Interviewer: The target is an archaeal N-acetylmuramoyl-L-alanine amidase.

Target sequence: MEPLKKVKFIAVHHSQRKIDSVKRIKNLHIKIRGWEDIGYHYLIDKKGKIYFGRSEKFIGAHVFGYNKNSIGICLIGNFDEEKPTKKQIQTLIKFLKEKVRKFKIPIKNILGHREFLNVTKTCPGKFIDMEKIRRMLM

Starting binder: MRIVSEKDIPNQEEGADKLLDELMKESEELFNELEKLKKAGKENSSYGKEVKKDIRQVKRVILAIHKKYFDQ

This is the structural model for those sequences.
């Protein structure tokens, strides 16, 4: 796996499945897709528990064209069809504040997957309001 | 083993999600079966080749479902 040297962005994703798990996502990425490790660096389940994915020492596999300079975090759920839990958002905000401070990332570079250049996807889902999330970081 | 093709993927997300769960479980069973065959030195037997073929097909359909409905 290639090293992650500069963290310019944090990318927010969802699993797009209402019932999913870190184990299922690992199996998909490693056993089915044949990747060396899960593509996200972090995941947050519906109870607001945060999990380590791929080490921050290595580039992820989560945003085409931006893996070399970003950290990826996945909210487990389908947020085109349901709202995130309060605990998921609380954990996400705490995580983002810590990483913004650690890597000195401008808040404008905290993006949902759909906000990256030339992306036509809805990820992390319409009920994930990235403008509100960025305001909560200020 | 229940093997489907990409043409059998339902045209609606709920049906595709249910099929995806079934195929993920089937893939786990096939991987476990292949591991048994490897331990017995039989992975290249007629049956072992059939298991490998089934794994390739299940992977193909899983990835197609995910690309169409869940690869955001």
């Amino acid at each position: 796996m290639e090293p992650l040297k500069k963290v310019k962005f944090i990318a927010v994703h969802h699993s797009q499945r209402k019932i999913d798990s870190v184990k299922r996502i690992k199996n998909l990425h490693i056993k089915i897709r044949g990747w060396e490790d899960i593509g996200y660096h972090y995941l947050i389940d519906k109870k607001g528990k945060i999990y380590f994915g791929r080490s921050e020492k290595f580039i992820g596999a989560h945003v085409f064209g931006y893996n070399k300079n970003s950290i990826g975090i996945c909210l487990i759920g389908n947020f085109d069809e349901e709202k995130p839990t309060k605990k998921q958002i609380q954990t996400l905000i705490k995580f983002l504040k810590e990483k913004v401070r650690k890597f000195k990332i401008p808040i404008k570079n905290i993006l949902g997957h759909r906000e990256f250049l030339n992306v036509t996807k809805t990820c992390p889902g319409k009920f994930i309001d990235m403008e509100k999330i960025r305001r909560m970081l200020m | 083993m229940r093997i489907v093709s990409e043409k059998d993927i339902p045209n609606q997300e709920e049906g595709a999600d249910k099929l995806l769960d079934e195929l993920m479980k089937e893939s786990e069973e096939l991987f476990n079966e292949l591991e048994k065959l490897k331990k017995a030195g039989k992975e290249n037997s007629s049956y072992g080749k059939e298991v490998k073929k089934d794994i390739r097909q299940v992977k193909r359909v899983i990835l197609a479902i995910h690309k169409k409905y869940f690869d955001q």

Designer: Every structure and outcome here is a prediction, with no binding measurements behind it.

Interviewer: The first trial gives the binder serine in place of Glu28 and glutamine in place of Leu63. What happens?

Designer: The modelled interaction gets much weaker, with no reliable bound arrangement. Glu28, on the first helix, only grazes target Asn27, while Leu63, on the second, rests against target Ile32 and Arg33. Losing that hydrophobic contact is the likelier cause. The starting binder remains the working design.

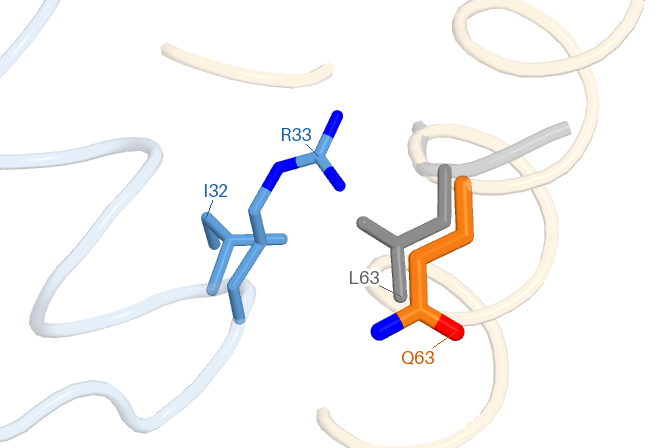
Glutamine in place of Leu63, overlaid on the earlier pose near target Ile32 and Arg33, with the old side chain gray, the new orange and target residues blue. Only one of the repeated predictions is pictured each time, with dashes for its possible hydrogen bonds; the discussion ignores those that don't recur across predictions.

Interviewer: What about phenylalanine in place of Met24?

Designer: That strengthens the modelled interaction and is carried forward. Methionine touches target Leu28, and phenylalanine adds target Arg24. A broad ring plausibly covers both the leucine and the arginine's hydrocarbon stem.

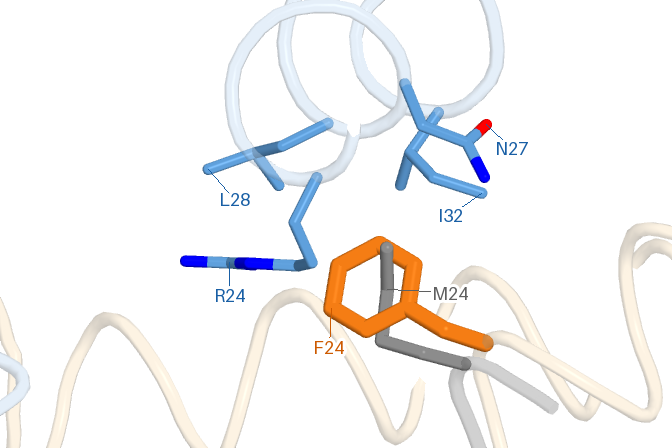
Phenylalanine in place of Met24, with target Arg24, Asn27, Leu28 and Ile32.

Interviewer: And valine in place of Phe31, with glutamine in place of Leu63?

Designer: The modelled interaction is far weaker, and the binder's placement uncertain. Both original residues lie against target Ile32, with Phe31 also reaching target Lys31. Shrinking one and making the other polar probably strips that patch of cover. Neither is kept.

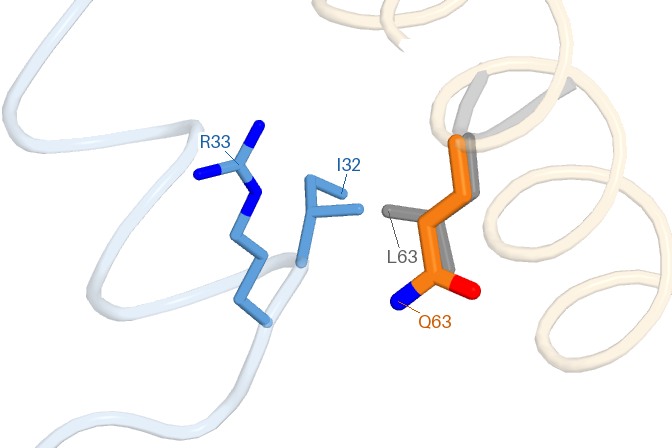
Glutamine in place of Leu63, with target Ile32 and Arg33.

Interviewer: Valine in place of Leu20, and lysine in place of Ser27?

Designer: Again the modelled interaction weakens greatly, with no trustworthy pose, so both are dropped. Leu20 lies along target Arg17, which valine may be too short to reach. Ser27 just brushes target Ile32, and lysine would bring positive charge to an already basic helix.

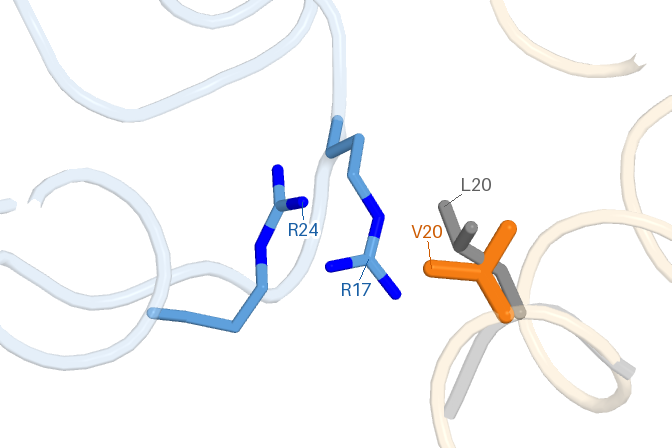
Valine in place of Leu20, overlaid on the earlier pose near target Arg17 and Arg24.

Interviewer: How about valine in place of Ser27 and tyrosine in place of Gln72?

Designer: The modelled interaction gets weaker, and the working design stands. Gln72, at the binder's tip, touches target Ser15 and hydrogen-bonds to target Gln16, Tyr40 and Lys121. A bulky ring might not fit there, but the variant's pose is too uncertain to say.

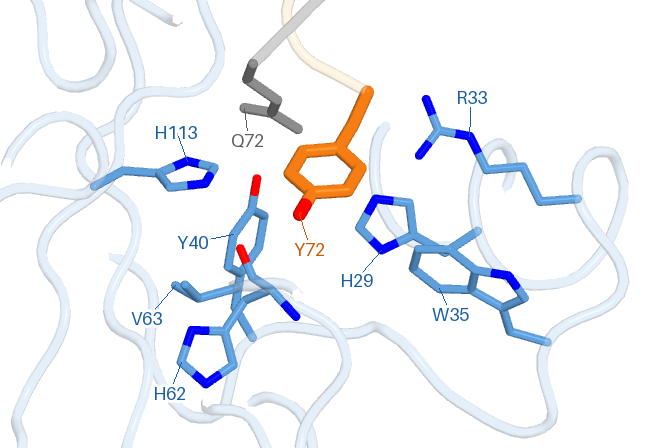
Tyrosine in place of Gln72, overlaid on the earlier pose near target Arg33, Trp35, Tyr40 and His113.

Interviewer: Tyrosine in place of both His66 and Phe70?

Designer: A stronger modelled interaction results, making this the working design. His66, on the second helix, contacts target Leu28, and tyrosine also reaches target Arg17. Position 70, in the tail, stays against target Gln16 and Arg17. The longer ring at 66 may outweigh several polar contacts lost elsewhere.

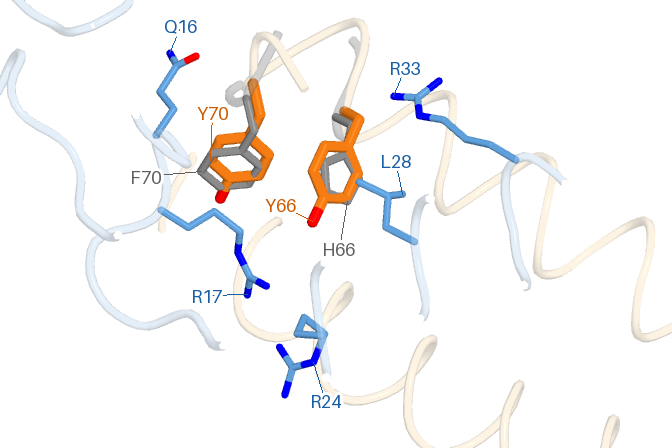
Tyrosine in place of His66 and Phe70, with target Gln16, Arg17 and Leu28.

Interviewer: Lysine in place of Glu13, aspartate in place of Glu43 and phenylalanine in place of Tyr70?

Designer: The modelled interaction is essentially unchanged, so none is adopted. Lys13 turns a like-charge pairing with target Glu81 into a salt bridge, without evident net benefit. Position 43 stays off the interface, and position 70 keeps its partners.

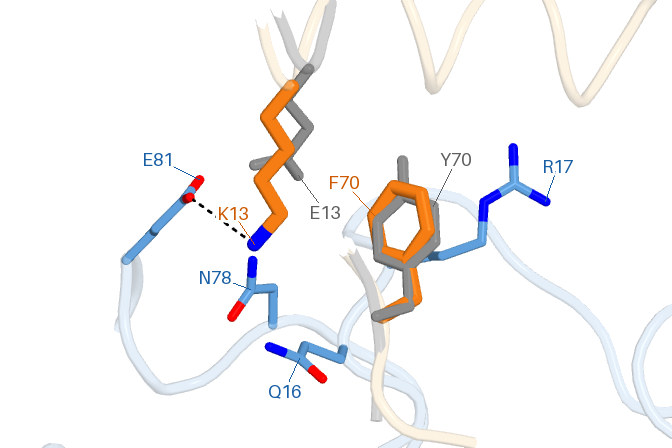
Phenylalanine in place of Tyr70 and lysine in place of Glu13, with target Gln16, Arg17, Asn78 and Glu81.

Interviewer: Threonine in place of Val61?

Designer: It leaves the modelled interaction about level and is not kept. Neither side chain makes lasting contact with the target from this spot on the second helix.

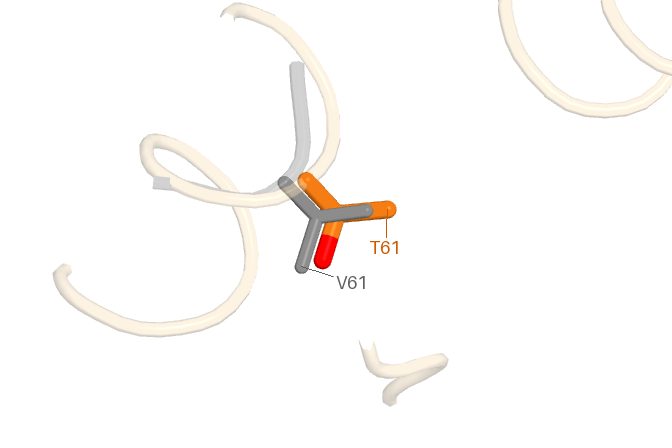
Threonine in place of Val61, with no target residue near enough to draw.

Interviewer: Take threonine in place of Gln12, lysine in place of Gln57, histidine in place of Tyr66 and phenylalanine in place of Tyr70.

Designer: This set weakens the modelled interaction and is discarded. Positions 12 and 57 have no stable target partners, and position 70 holds its own. Histidine at 66 keeps target Leu28 but loses target Arg17, making it the main suspect.

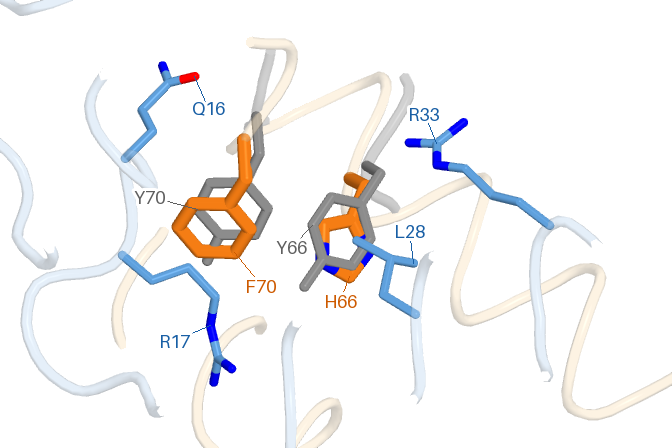
Histidine in place of Tyr66 and phenylalanine in place of Tyr70, with target Gln16, Arg17 and Leu28.

Interviewer: Asparagine in place of Glu13, aspartate in place of Ser27 and valine in place of Ile62?

Designer: The modelled interaction becomes much weaker, so the working design stays. Asn13 has no steady partner, Asp27 hydrogen-bonds to target Asn27, and Val62 still touches target Ile32. However, binder Phe24 loses target Leu28, and binder Phe31 loses target Ile32. Looser packing may contribute, though no single mutation can be blamed.

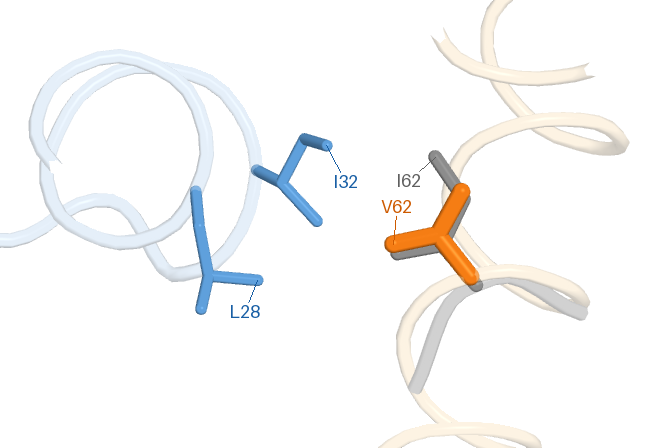
Valine in place of Ile62, with target Leu28 and Ile32.

Interviewer: Glutamine in place of Glu13, tryptophan in place of Phe24, glutamate in place of Ser27 and tyrosine in place of Asp71?

Designer: Together they weaken the modelled interaction sharply, and all are dropped. Trp24 spreads onto target Asn27 and Ile32, while binder Phe31 loses Ile32, perhaps through crowding. Gln13 and Glu27 only skim the target, and Tyr71 adds packing against target Gln16. The contacts don't explain so large a decline.

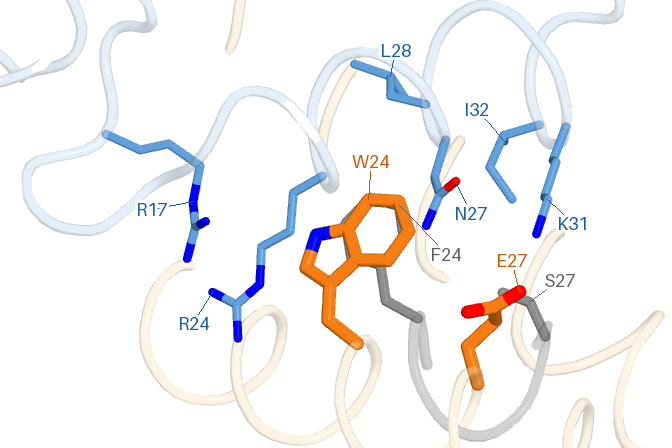
Tryptophan in place of Phe24 and glutamate in place of Ser27, with target Arg24, Asn27, Leu28, Lys31 and Ile32.

Interviewer: Valine in place of Leu20, leucine in place of Phe31 and tryptophan in place of Tyr66?

Designer: The modelled interaction is much weaker, with no dependable pose, and nothing carries forward. The original residues together cover target Arg17, Leu28, Lys31 and Ile32. Two shrink and one grows, which probably spoils the fit.

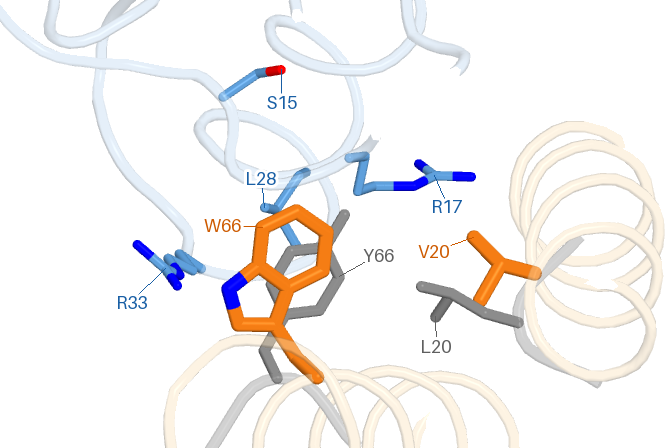
Tryptophan in place of Tyr66 and valine in place of Leu20, with target Ser15, Arg17, Leu28 and Arg33.

Interviewer: And phenylalanine in place of Tyr70 alone?

Designer: The modelled interaction holds steady, and tyrosine stays. Either ring lies against target Gln16 and Arg17, so the hydroxyl seems dispensable. That points to Tyr66 as the source of the earlier double mutation's gain.

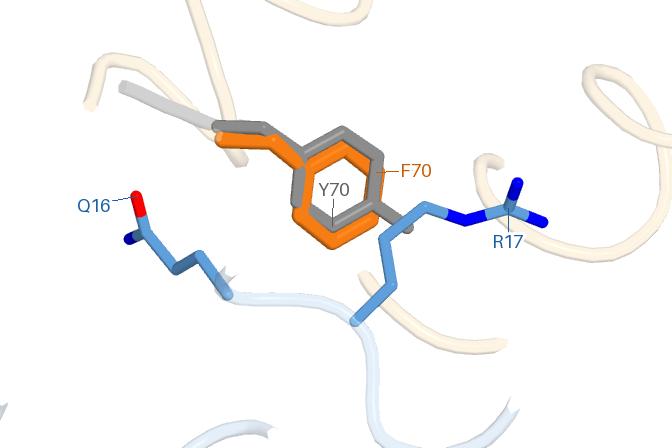
Phenylalanine in place of Tyr70, with target Gln16 and Arg17.

Interviewer: Asparagine in place of Asp21, aspartate in place of Glu28 and arginine in place of Lys49?

Designer: The modelled interaction gets stronger, and all three join the working design. Asp21 forms salt bridges with target Arg17 and Arg24, whereas asparagine hydrogen-bonds only to Arg17. Asp28 takes over Arg24, where glutamate merely grazed target Lys23. Arg49 is off the interface. Giving each arginine its own partner may help, as may a new salt bridge from binder Asp71 to target Lys121. Binder Phe24 and Phe31 again lose target Leu28 and Ile32, so those losses alone need not be costly.

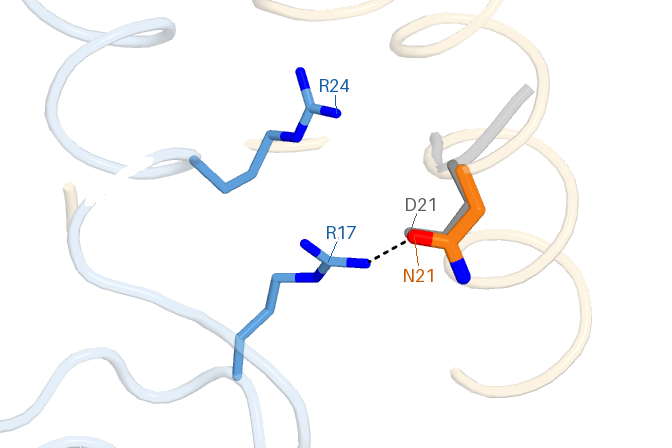
Asparagine in place of Asp21, with target Arg17 and Arg24.

Interviewer: Glutamine in place of Phe24, tyrosine in place of Phe31, phenylalanine in place of Lys59 and valine in place of Tyr69?

Designer: A far weaker modelled interaction follows, with no credible pose, so none is retained. Phe24 covers target Arg24, and Phe31 covers target Lys31. Lys59 touches target Ile32 and hydrogen-bonds to Lys31's backbone, which phenylalanine's side chain cannot do. Tyr69 hardly reaches target Gln16. Several losses could combine here.

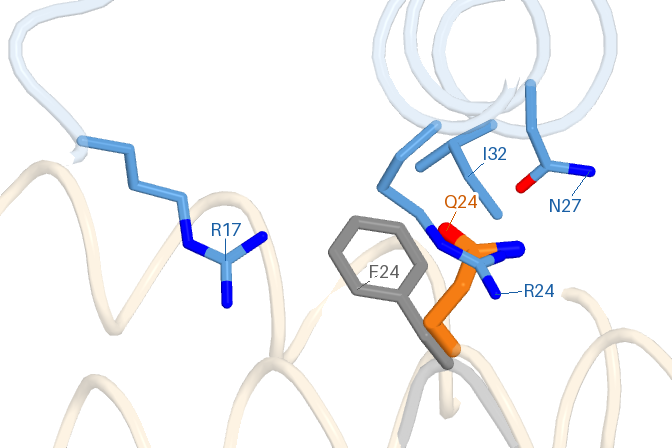
Glutamine in place of Phe24, overlaid on the earlier pose near target Arg17, Arg24, Asn27 and Ile32.

Interviewer: Lysine in place of Glu13, lysine in place of Ser46, histidine in place of Tyr47 and phenylalanine in place of Tyr70?

Designer: These make the modelled interaction stronger and are kept. Lys13 pairs with target Glu81, replacing a repulsion, and Phe70 retains target Arg17 but not Gln16. Positions 46 and 47 have no steady contacts. Binder Phe24 regains target Leu28, and binder Asp28 gains a hydrogen bond to target Asn27. Lys13 and Phe70 brought no net gain earlier, so the cause is unresolved.

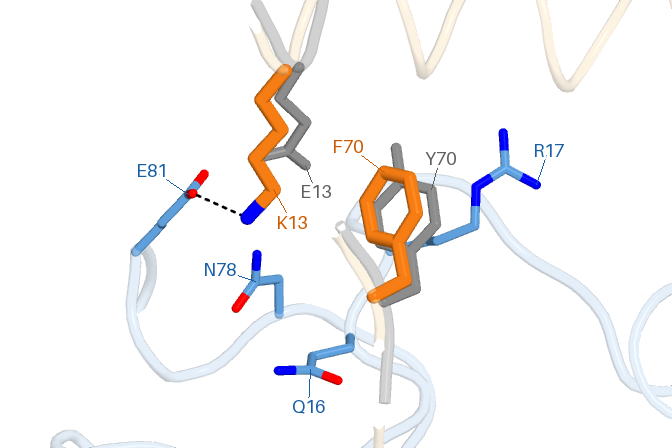
Phenylalanine in place of Tyr70 and lysine in place of Glu13, with target Gln16, Arg17, Asn78 and Glu81.

Interviewer: Which design is best overall?

Designer: That last one, with a confidently modelled interface and a predicted interaction far stronger than at the start.

Final binder: MRIVSEKDIPNQKEGADKLLNELFKESDELFNELEKLKKAGKENSKHGREVKKDIRQVKRVILAIYKKYFDQ

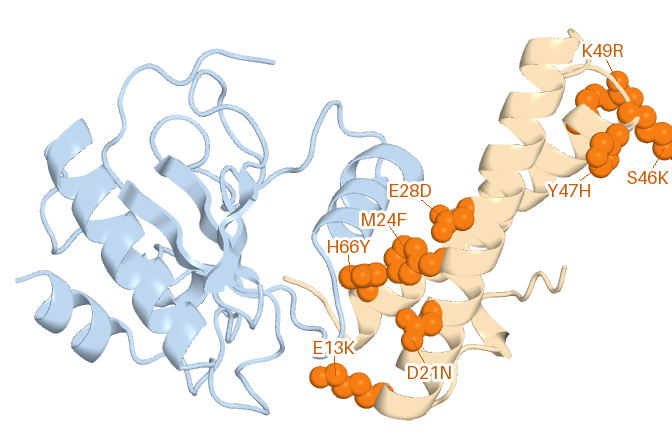
The final complex, with the target pale blue, the binder pale orange and side chains that differ from the start as orange spheres.

Interviewer: What does this target want from a binder?

Designer: The predictions favor hydrophobic cover for target Leu28, Ile32 and the neighboring basic side chains. The best-supported choices are binder Phe24 and Tyr66, alongside Leu20, Phe31, Ile62, Leu63 and the stem of Lys59. Position 70 accepts phenylalanine or tyrosine.

Around that core, they favor complementary polar partners: binder Asp17 and Asn21 for target Arg17, binder Asp28 for target Arg24, binder Lys13 for target Glu81, and binder Asp71 and Gln72 for target Lys121.

They disfavor shrinking the core residues, making them polar, enlarging 24 or 66 to tryptophan, or replacing Ser27. Those warnings come from combined mutations, so each is tentative.